# Substitutions in a nanobody against a VOC domain-containing protein

The target is a VOC domain-containing protein from Actinomycetota.

Target sequence: MSPIAKFSLVAIDSRDPVALAEFYASITGWRIQPWQDDGWIELASEVGATIAFQKAPGHVPPQWPGDAHPQQLHLDFDVPDLDEGERRVLGIGARKTDLQPAPDNFRVFLDPAGHPFCLVRGA

Starting nanobody and first template, numbered sequentially: EVQLVESGGGVVQPGGSLRLSCAASGIIFSVFSMYWYRQAAGIERELIASISDDGRTKYVDSVKGRFTISRDNSENTMYLQMNSLRAEDTGLYYCTAEPGEDLIWLSGRYRYWGQGTLVTVSS

Predicted complex (target, then binder):
Amino acid sequence: MSPIAKFSLVAIDSRDPVALAEFYASITGWRIQPWQDDGWIELASEVGATIAFQKAPGHVPPQWPGDAHPQQLHLDFDVPDLDEGERRVLGIGARKTDLQPAPDNFRVFLDPAGHPFCLVRGA
Amino acid sequence: EVQLVESGGGVVQPGGSLRLSCAASGIIFSVFSMYWYRQAAGIERELIASISDDGRTKYVDSVKGRFTISRDNSENTMYLQMNSLRAEDTGLYYCTAEPGEDLIWLSGRYRYWGQGTLVTVSS
């Protein structure tokens, strides 16, 4: 069966898409594509993957853990060393959550817009 | 590192009893849901019992009334009491752990497995 569509990108809402794009560019090493207004910013890898950042002035961050205001999507990033990865993301504005279920295997942070994301030991 | 270690398997006659243990380390045990799987020779693993992080239990029909899952969060250990054992209960028994429902947005990637303990029911 042929696929219905090709994957294009995932978009992340925030009140400040430029700041959020810069945050994830620091994590991934990917390039922020040229842009003219801050309504839509794209961060693209050399191998074709894209994360986009959409301005959402009314964005309210999710709450994790729990399901009162749940996240519906999250990003994982592989790191070779969790302690160094943690130090580096904290240095660019991530915040570490109080609950860490398995801190030797993965760690949970909030990005500057309040989205939970994980660093995962492995690569 | 997360480690799950099963013990308590052995050889028992039909109608007999065994108690399996699964000792966990490297996780905050109280926020994990725990599961027992079994695998008979030549058959895929099957889920037989679960206990959520807040203590709710579920069983497959073939073990209801005979098996009891429990947990002791102070000892980071899950148990399976197996009574009225039958030949078809023979197999390798594995414990697994995944973050509980409050962490459900992370749980699909972070399931951990033990190495298994062998139960043989023979006359």

All structures and binding effects here are model predictions, not experimental findings.

## 1. I27W and R109N

By the model's reckoning, this candidate is a far weaker binder than the template. Binder I27, in CDR1, only grazes the target, whereas R109, in CDR3, forms salt bridges with target D76 and D78 and rests against V120. Neutral asparagine cannot replace that charge pairing, but the candidate has no reliable pose to confirm this explanation.

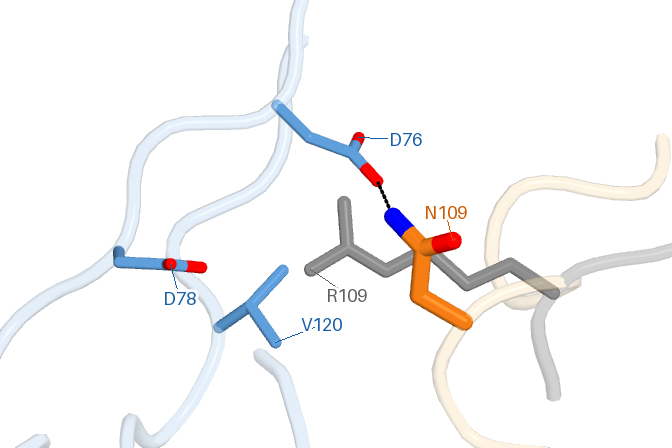
R109N beside target D76, D78 and V120, with the old side chain gray, the new one orange and target residues blue. Here and below, any dashes link polar atoms that lie close in one sampled model; the text goes by what most predictions agree on, which may be fewer bonds.

## 2. I28Y and R109I

Judged against the template, these substitutions confer greatly diminished predicted binding. Binder I28 lies against target P101, and their backbones share a hydrogen bond. Tyrosine may crowd that contact, while isoleucine at 109 offers the target aspartates no charge. The model cannot place the candidate with confidence.

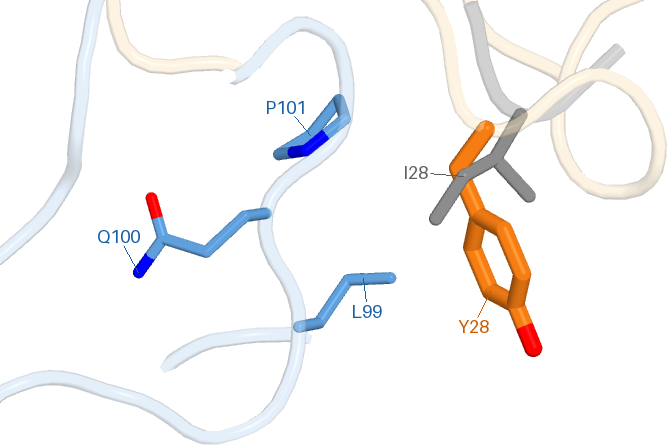
I28Y near target L99, Q100 and P101.

## 3. I27P and R109H

This pair is expected to leave the binder's hold much looser than the template's. No dependable pose emerges. Histidine is shorter than arginine and mostly uncharged, so it is probably a poor partner for target D76 and D78. Proline may also distort CDR1, so the loss cannot be assigned to position 109 alone.

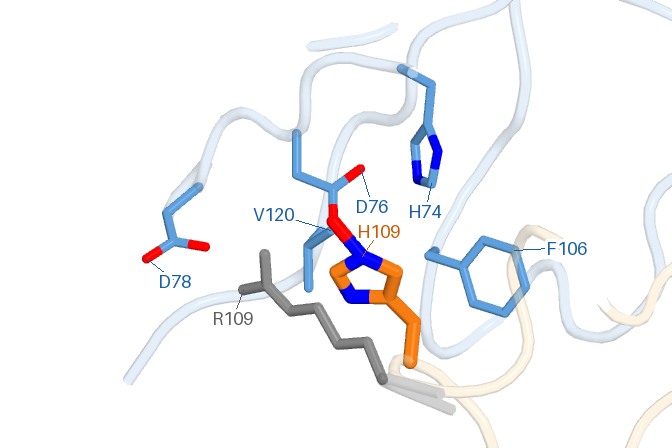
R109H among target H74, D76, D78, F106 and V120.

## 4. G26M and W105D

With G26M and W105D installed, the binder is predicted to be far inferior to the template. Binder G26 brushes the target's P101–P103 loop, and W105 leans on target Q71. Methionine restricts a flexible backbone position, and aspartate exchanges a broad ring for a charge. Without a trustworthy pose, the cause stays open.

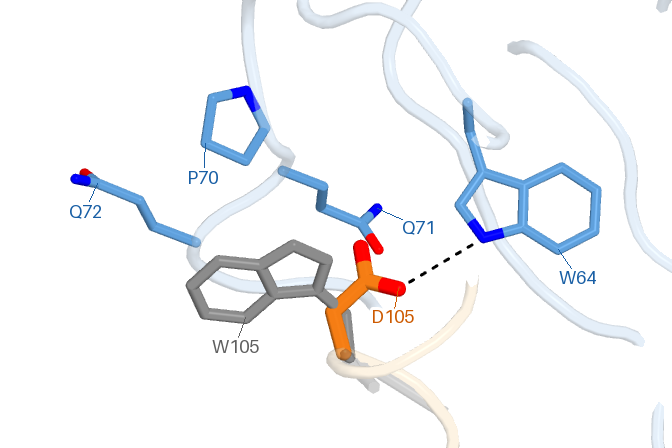
W105D near target W64, P70, Q71 and Q72.

## 5. G26P and L103V

The model rates this candidate a much weaker binder than the template. Binder L103 touches both target W64 and P101, a span that valine may be too short to cover. Proline at 26 could also forbid a backbone shape open to glycine. The new binding geometry is unresolved.

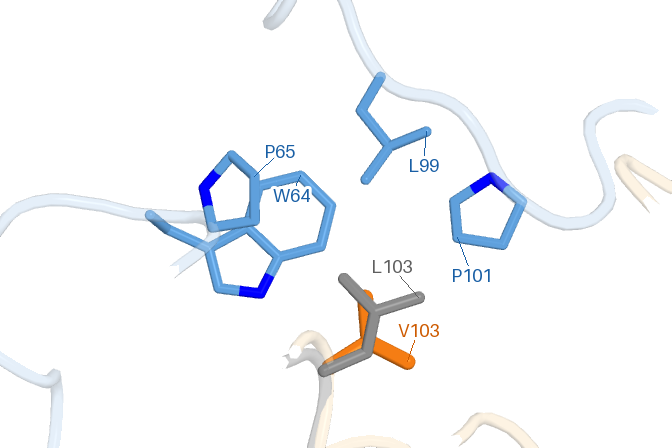
L103V with target W64, P65, L99 and P101.

## 6. I27V and Y110M

Relative to the template, this pair confers diminished computed binding. Binder Y110 hydrogen-bonds to target D76 and sets its ring against target F106 and V120. Flexible methionine may fit that surface less well, while I27V trims a marginal contact. No reliable pose is available to test this reading.

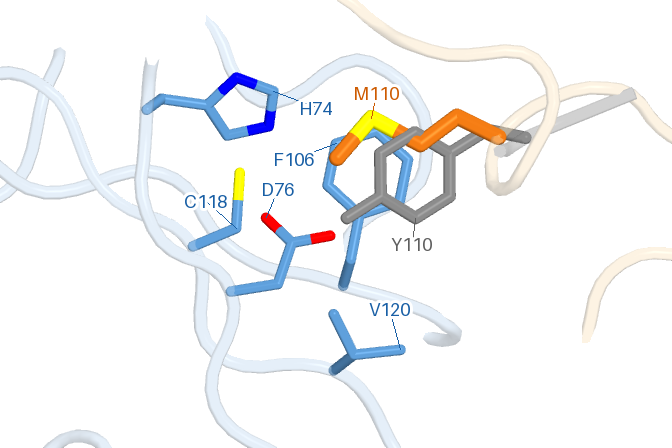
Y110M beside target D76, F106, C118 and V120.

## 7. L106N and R109S

These substitutions leave the modelled grip far looser than the template's. Binder L106 sits against target W64 and H74, and R109 pairs with the target aspartates. Small polar replacements plausibly sacrifice both hydrophobic contact and charge attraction, although the model settles on no convincing complex.

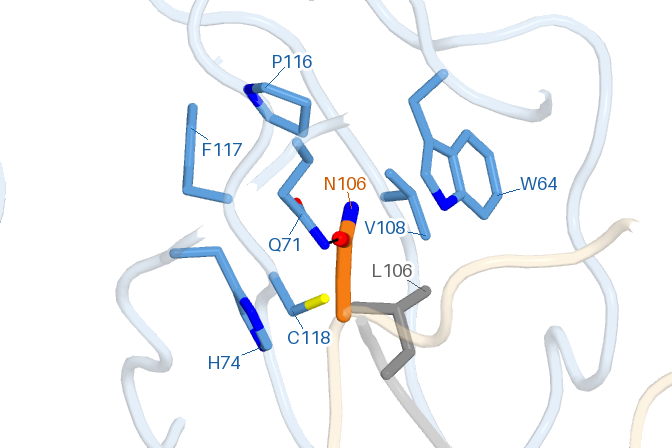
L106N among target W64, Q71, H74, V108 and C118.

## 8. I28V and F32W

Carrying I28V and F32W, the binder is expected to prove superior to the template. V28 keeps isoleucine's contact and backbone hydrogen bond with target P101. Where binder F32 meets only P101, tryptophan also reaches target A102 and F106 and hydrogen-bonds to the P101 backbone. Its larger ring and NH donor plausibly explain the gain, though neither substitution is tested alone. This candidate becomes the template.

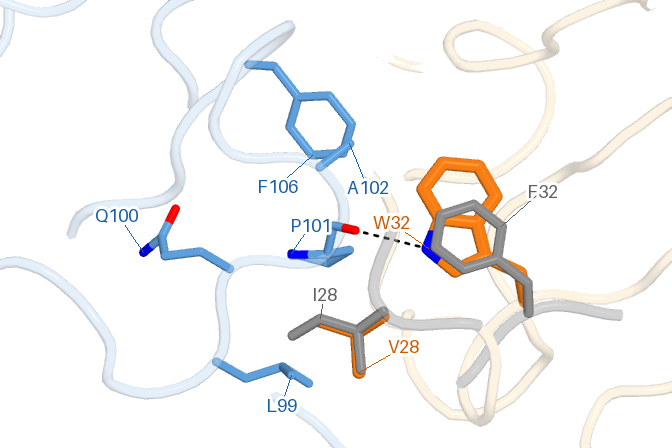
I28V and F32W against target L99, Q100, P101, A102 and F106.

## 9. Y110F

By the model's estimate, the Y110F variant binds more strongly than the template. The ring stays against target F106 and V120, losing a contact with C118 and the hydrogen bond to D76. That bond may not repay the cost of stripping water from the hydroxyl and carboxylate. Y110F is carried forward.

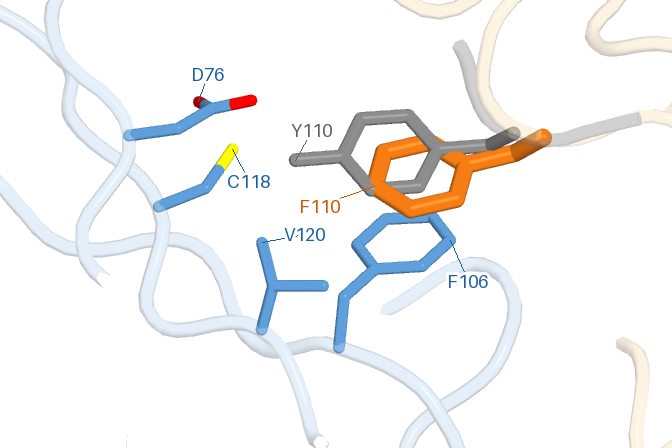
Y110F beside target D76, F106, C118 and V120.

## 10. E101H and L103Y

Compared with the template, this pair reduces predicted binding. Neither residue at binder position 101 makes a lasting target contact. At 103, leucine's contacts with target W64 and P101 give way to tyrosine's with L99, suggesting that the bulky ring cannot occupy the same space.

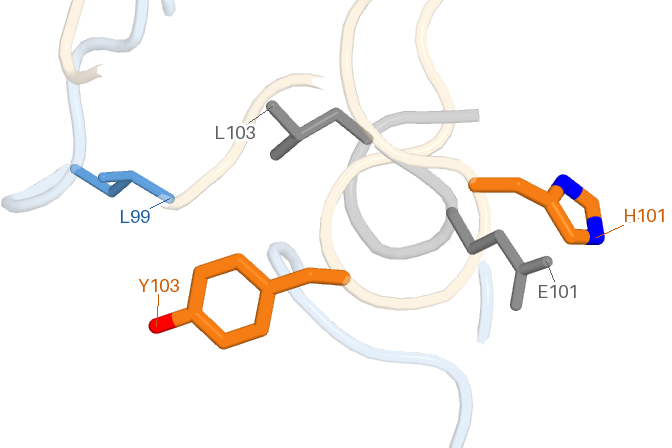
L103Y and E101H with target L99, the old binder superimposed on the new pose.

## 11. V28L and L106Q

V28L with L106Q loosens the predicted hold relative to the template. L28 preserves both interactions with target P101. Binder L106 touches target F106 in this template, whereas glutamine lies among target W64, H74, V108 and C118 and hydrogen-bonds to Q71. The added contacts do not explain the decline; burying an amide in largely nonpolar surroundings may cost more than it returns.

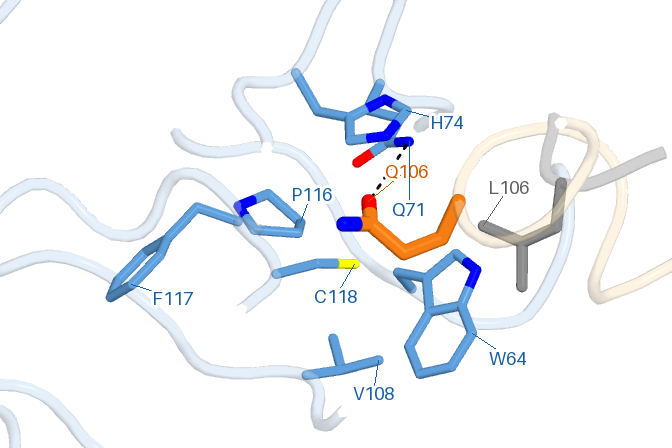
L106Q among target W64, Q71, H74, V108 and C118, the old binder superimposed on the new pose.

## 12. W105Q and S107I

With these substitutions, the binder is computed to outperform the template. Binder W105 lies against target W64 and Q71 and bonds to the Q71 backbone, while glutamine only skims Q71 and H74. However, binder I107 reaches target W64, P101 and F106, where serine has no stable contact.

Nearby, the backbones of binder L103 and L106 gain hydrogen bonds to target W64 and H74 respectively, while R109 loses its salt bridge to target D78. Filling a hydrophobic gap may reseat CDR3, and removing the tryptophan may contribute. Both substitutions enter the template.

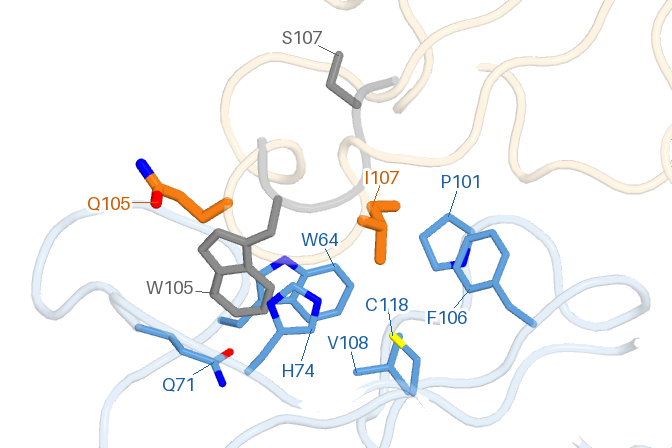
W105Q and S107I with target W64, Q71, H74, P101 and F106.

## 13. F110A

In the model, F110A makes a far weaker binder than the template. Phenylalanine covers target F106 and V120, while alanine scarcely reaches F106. Binder L103 also loses its hydrogen bond to target W64 and its contacts with P65 and L99, so the ring appears to support the wider loop.

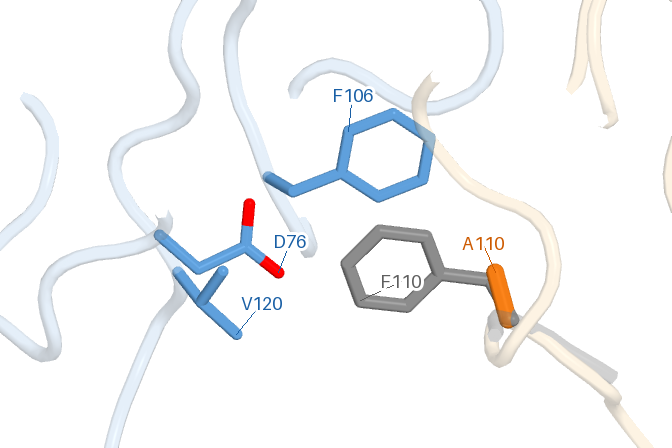
F110A near target D76, F106 and V120.

## 14. I107R

Set against the template, I107R sharply diminishes predicted binding. Isoleucine's contacts with target W64, P101 and F106 vanish, and arginine finds no steady partner. The backbone hydrogen bonds of binder L103 and L106 also disappear, and new contacts from Q105 do not compensate. This nonpolar patch probably cannot accommodate a long, charged side chain.

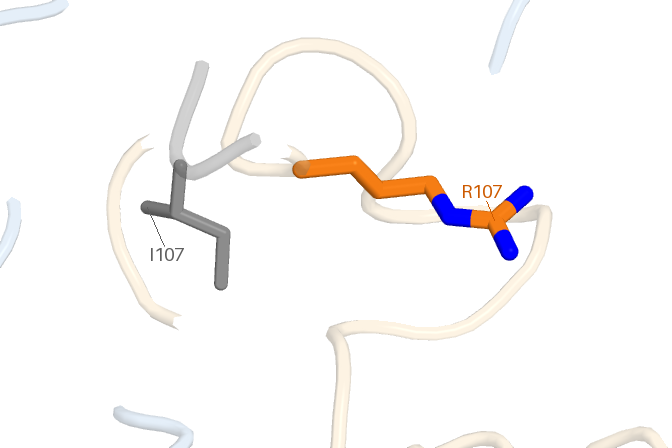
I107R, with the old binder superimposed on the new pose.

## 15. L106S

L106S leaves the computed hold much looser than the template's. Leucine now nestles among target W64, H74, V108, P116 and C118. Serine keeps the backbone bond to H74 and adds hydrogen bonds to W64 and Q71, but fits closely against W64 alone. Polar bonds seem a poor exchange for filling this pocket.

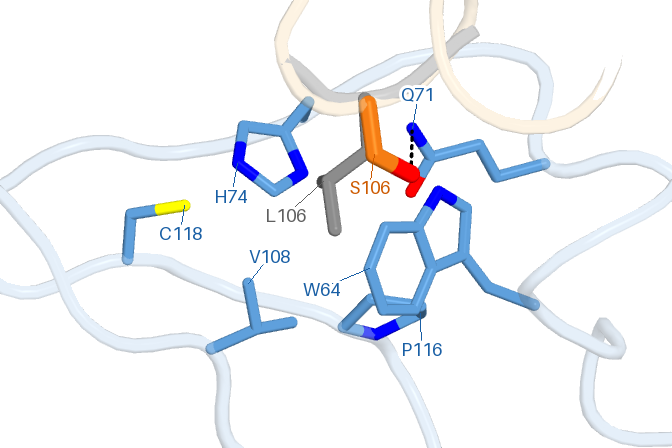
L106S among target W64, Q71, H74, V108, P116 and C118.

## 16. D102S and I107G

With this pair in place, the binder is predicted to be inferior to the template. S102 retains aspartate's backbone hydrogen bond to target G66, though with less close contact. Glycine at 107 gives up target W64, P101 and F106, and binder L103 and L106 again lose their backbone bonds. The vacated patch is a likely cause, although D102S may share responsibility.

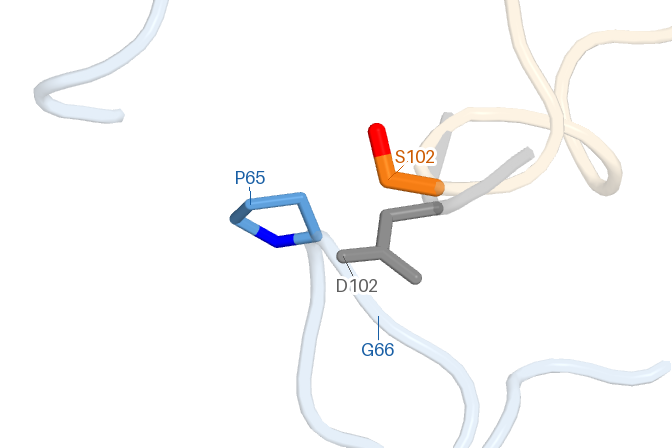
D102S beside target P65 and G66.

## 17. L103V and L106H

The model reckons this candidate a far weaker binder than the template. V103 keeps its interactions with target W64 but lacks leucine's reach to P65, L99 and P101. H106 retains the pocket contacts and adds target F117 and a hydrogen bond to Q71. Shortening one side chain and burying a polar ring at the other could both be costly.

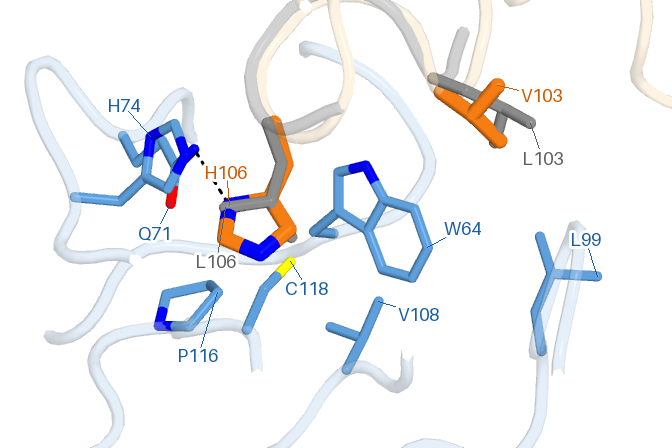
L106H and L103V with target W64, Q71, H74, L99, V108 and C118.

## What the predictions favor

The best design is candidate 12, which carries I28V, F32W, W105Q, S107I and Y110F and is predicted to bind far better than the starting nanobody.

Final sequence: EVQLVESGGGVVQPGGSLRLSCAASGIVFSVWSMYWYRQAAGIERELIASISDDGRTKYVDSVKGRFTISRDNSENTMYLQMNSLRAEDTGLYYCTAEPGEDLIQLIGRFRYWGQGTLVTVSS

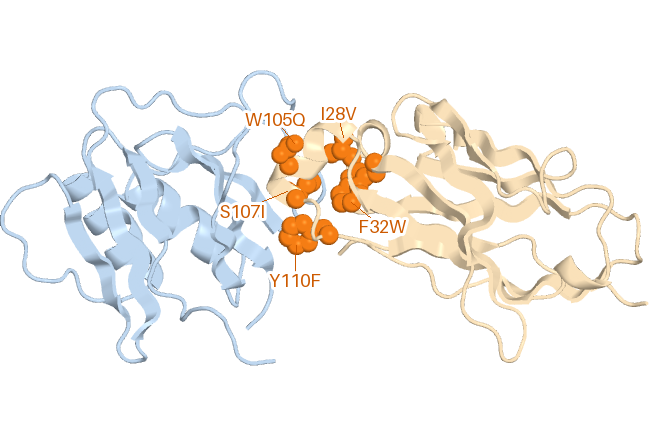
The final complex, with the target pale blue, the binder pale orange and side chains that differ from the start as orange spheres.

The predictions favor a hydrophobic CDR3 surface: leucine at 103 across target W64 and P101, leucine at 106 in the pocket by target H74 and V108, isoleucine at 107 against target W64, P101 and F106, and phenylalanine at 110 on target F106 and V120. In CDR1, they favor valine at 28 together with tryptophan at 32, both holding target P101. Arginine at 109 appears worth keeping opposite target D76, though it is never replaced alone.

The changes to avoid are polar or charged side chains at binder positions 106 and 107, loss of the ring at 110, and probably shorter or bulkier residues at 103. On this surface, added side-chain hydrogen bonds are not predicted to make up for lost nonpolar fit.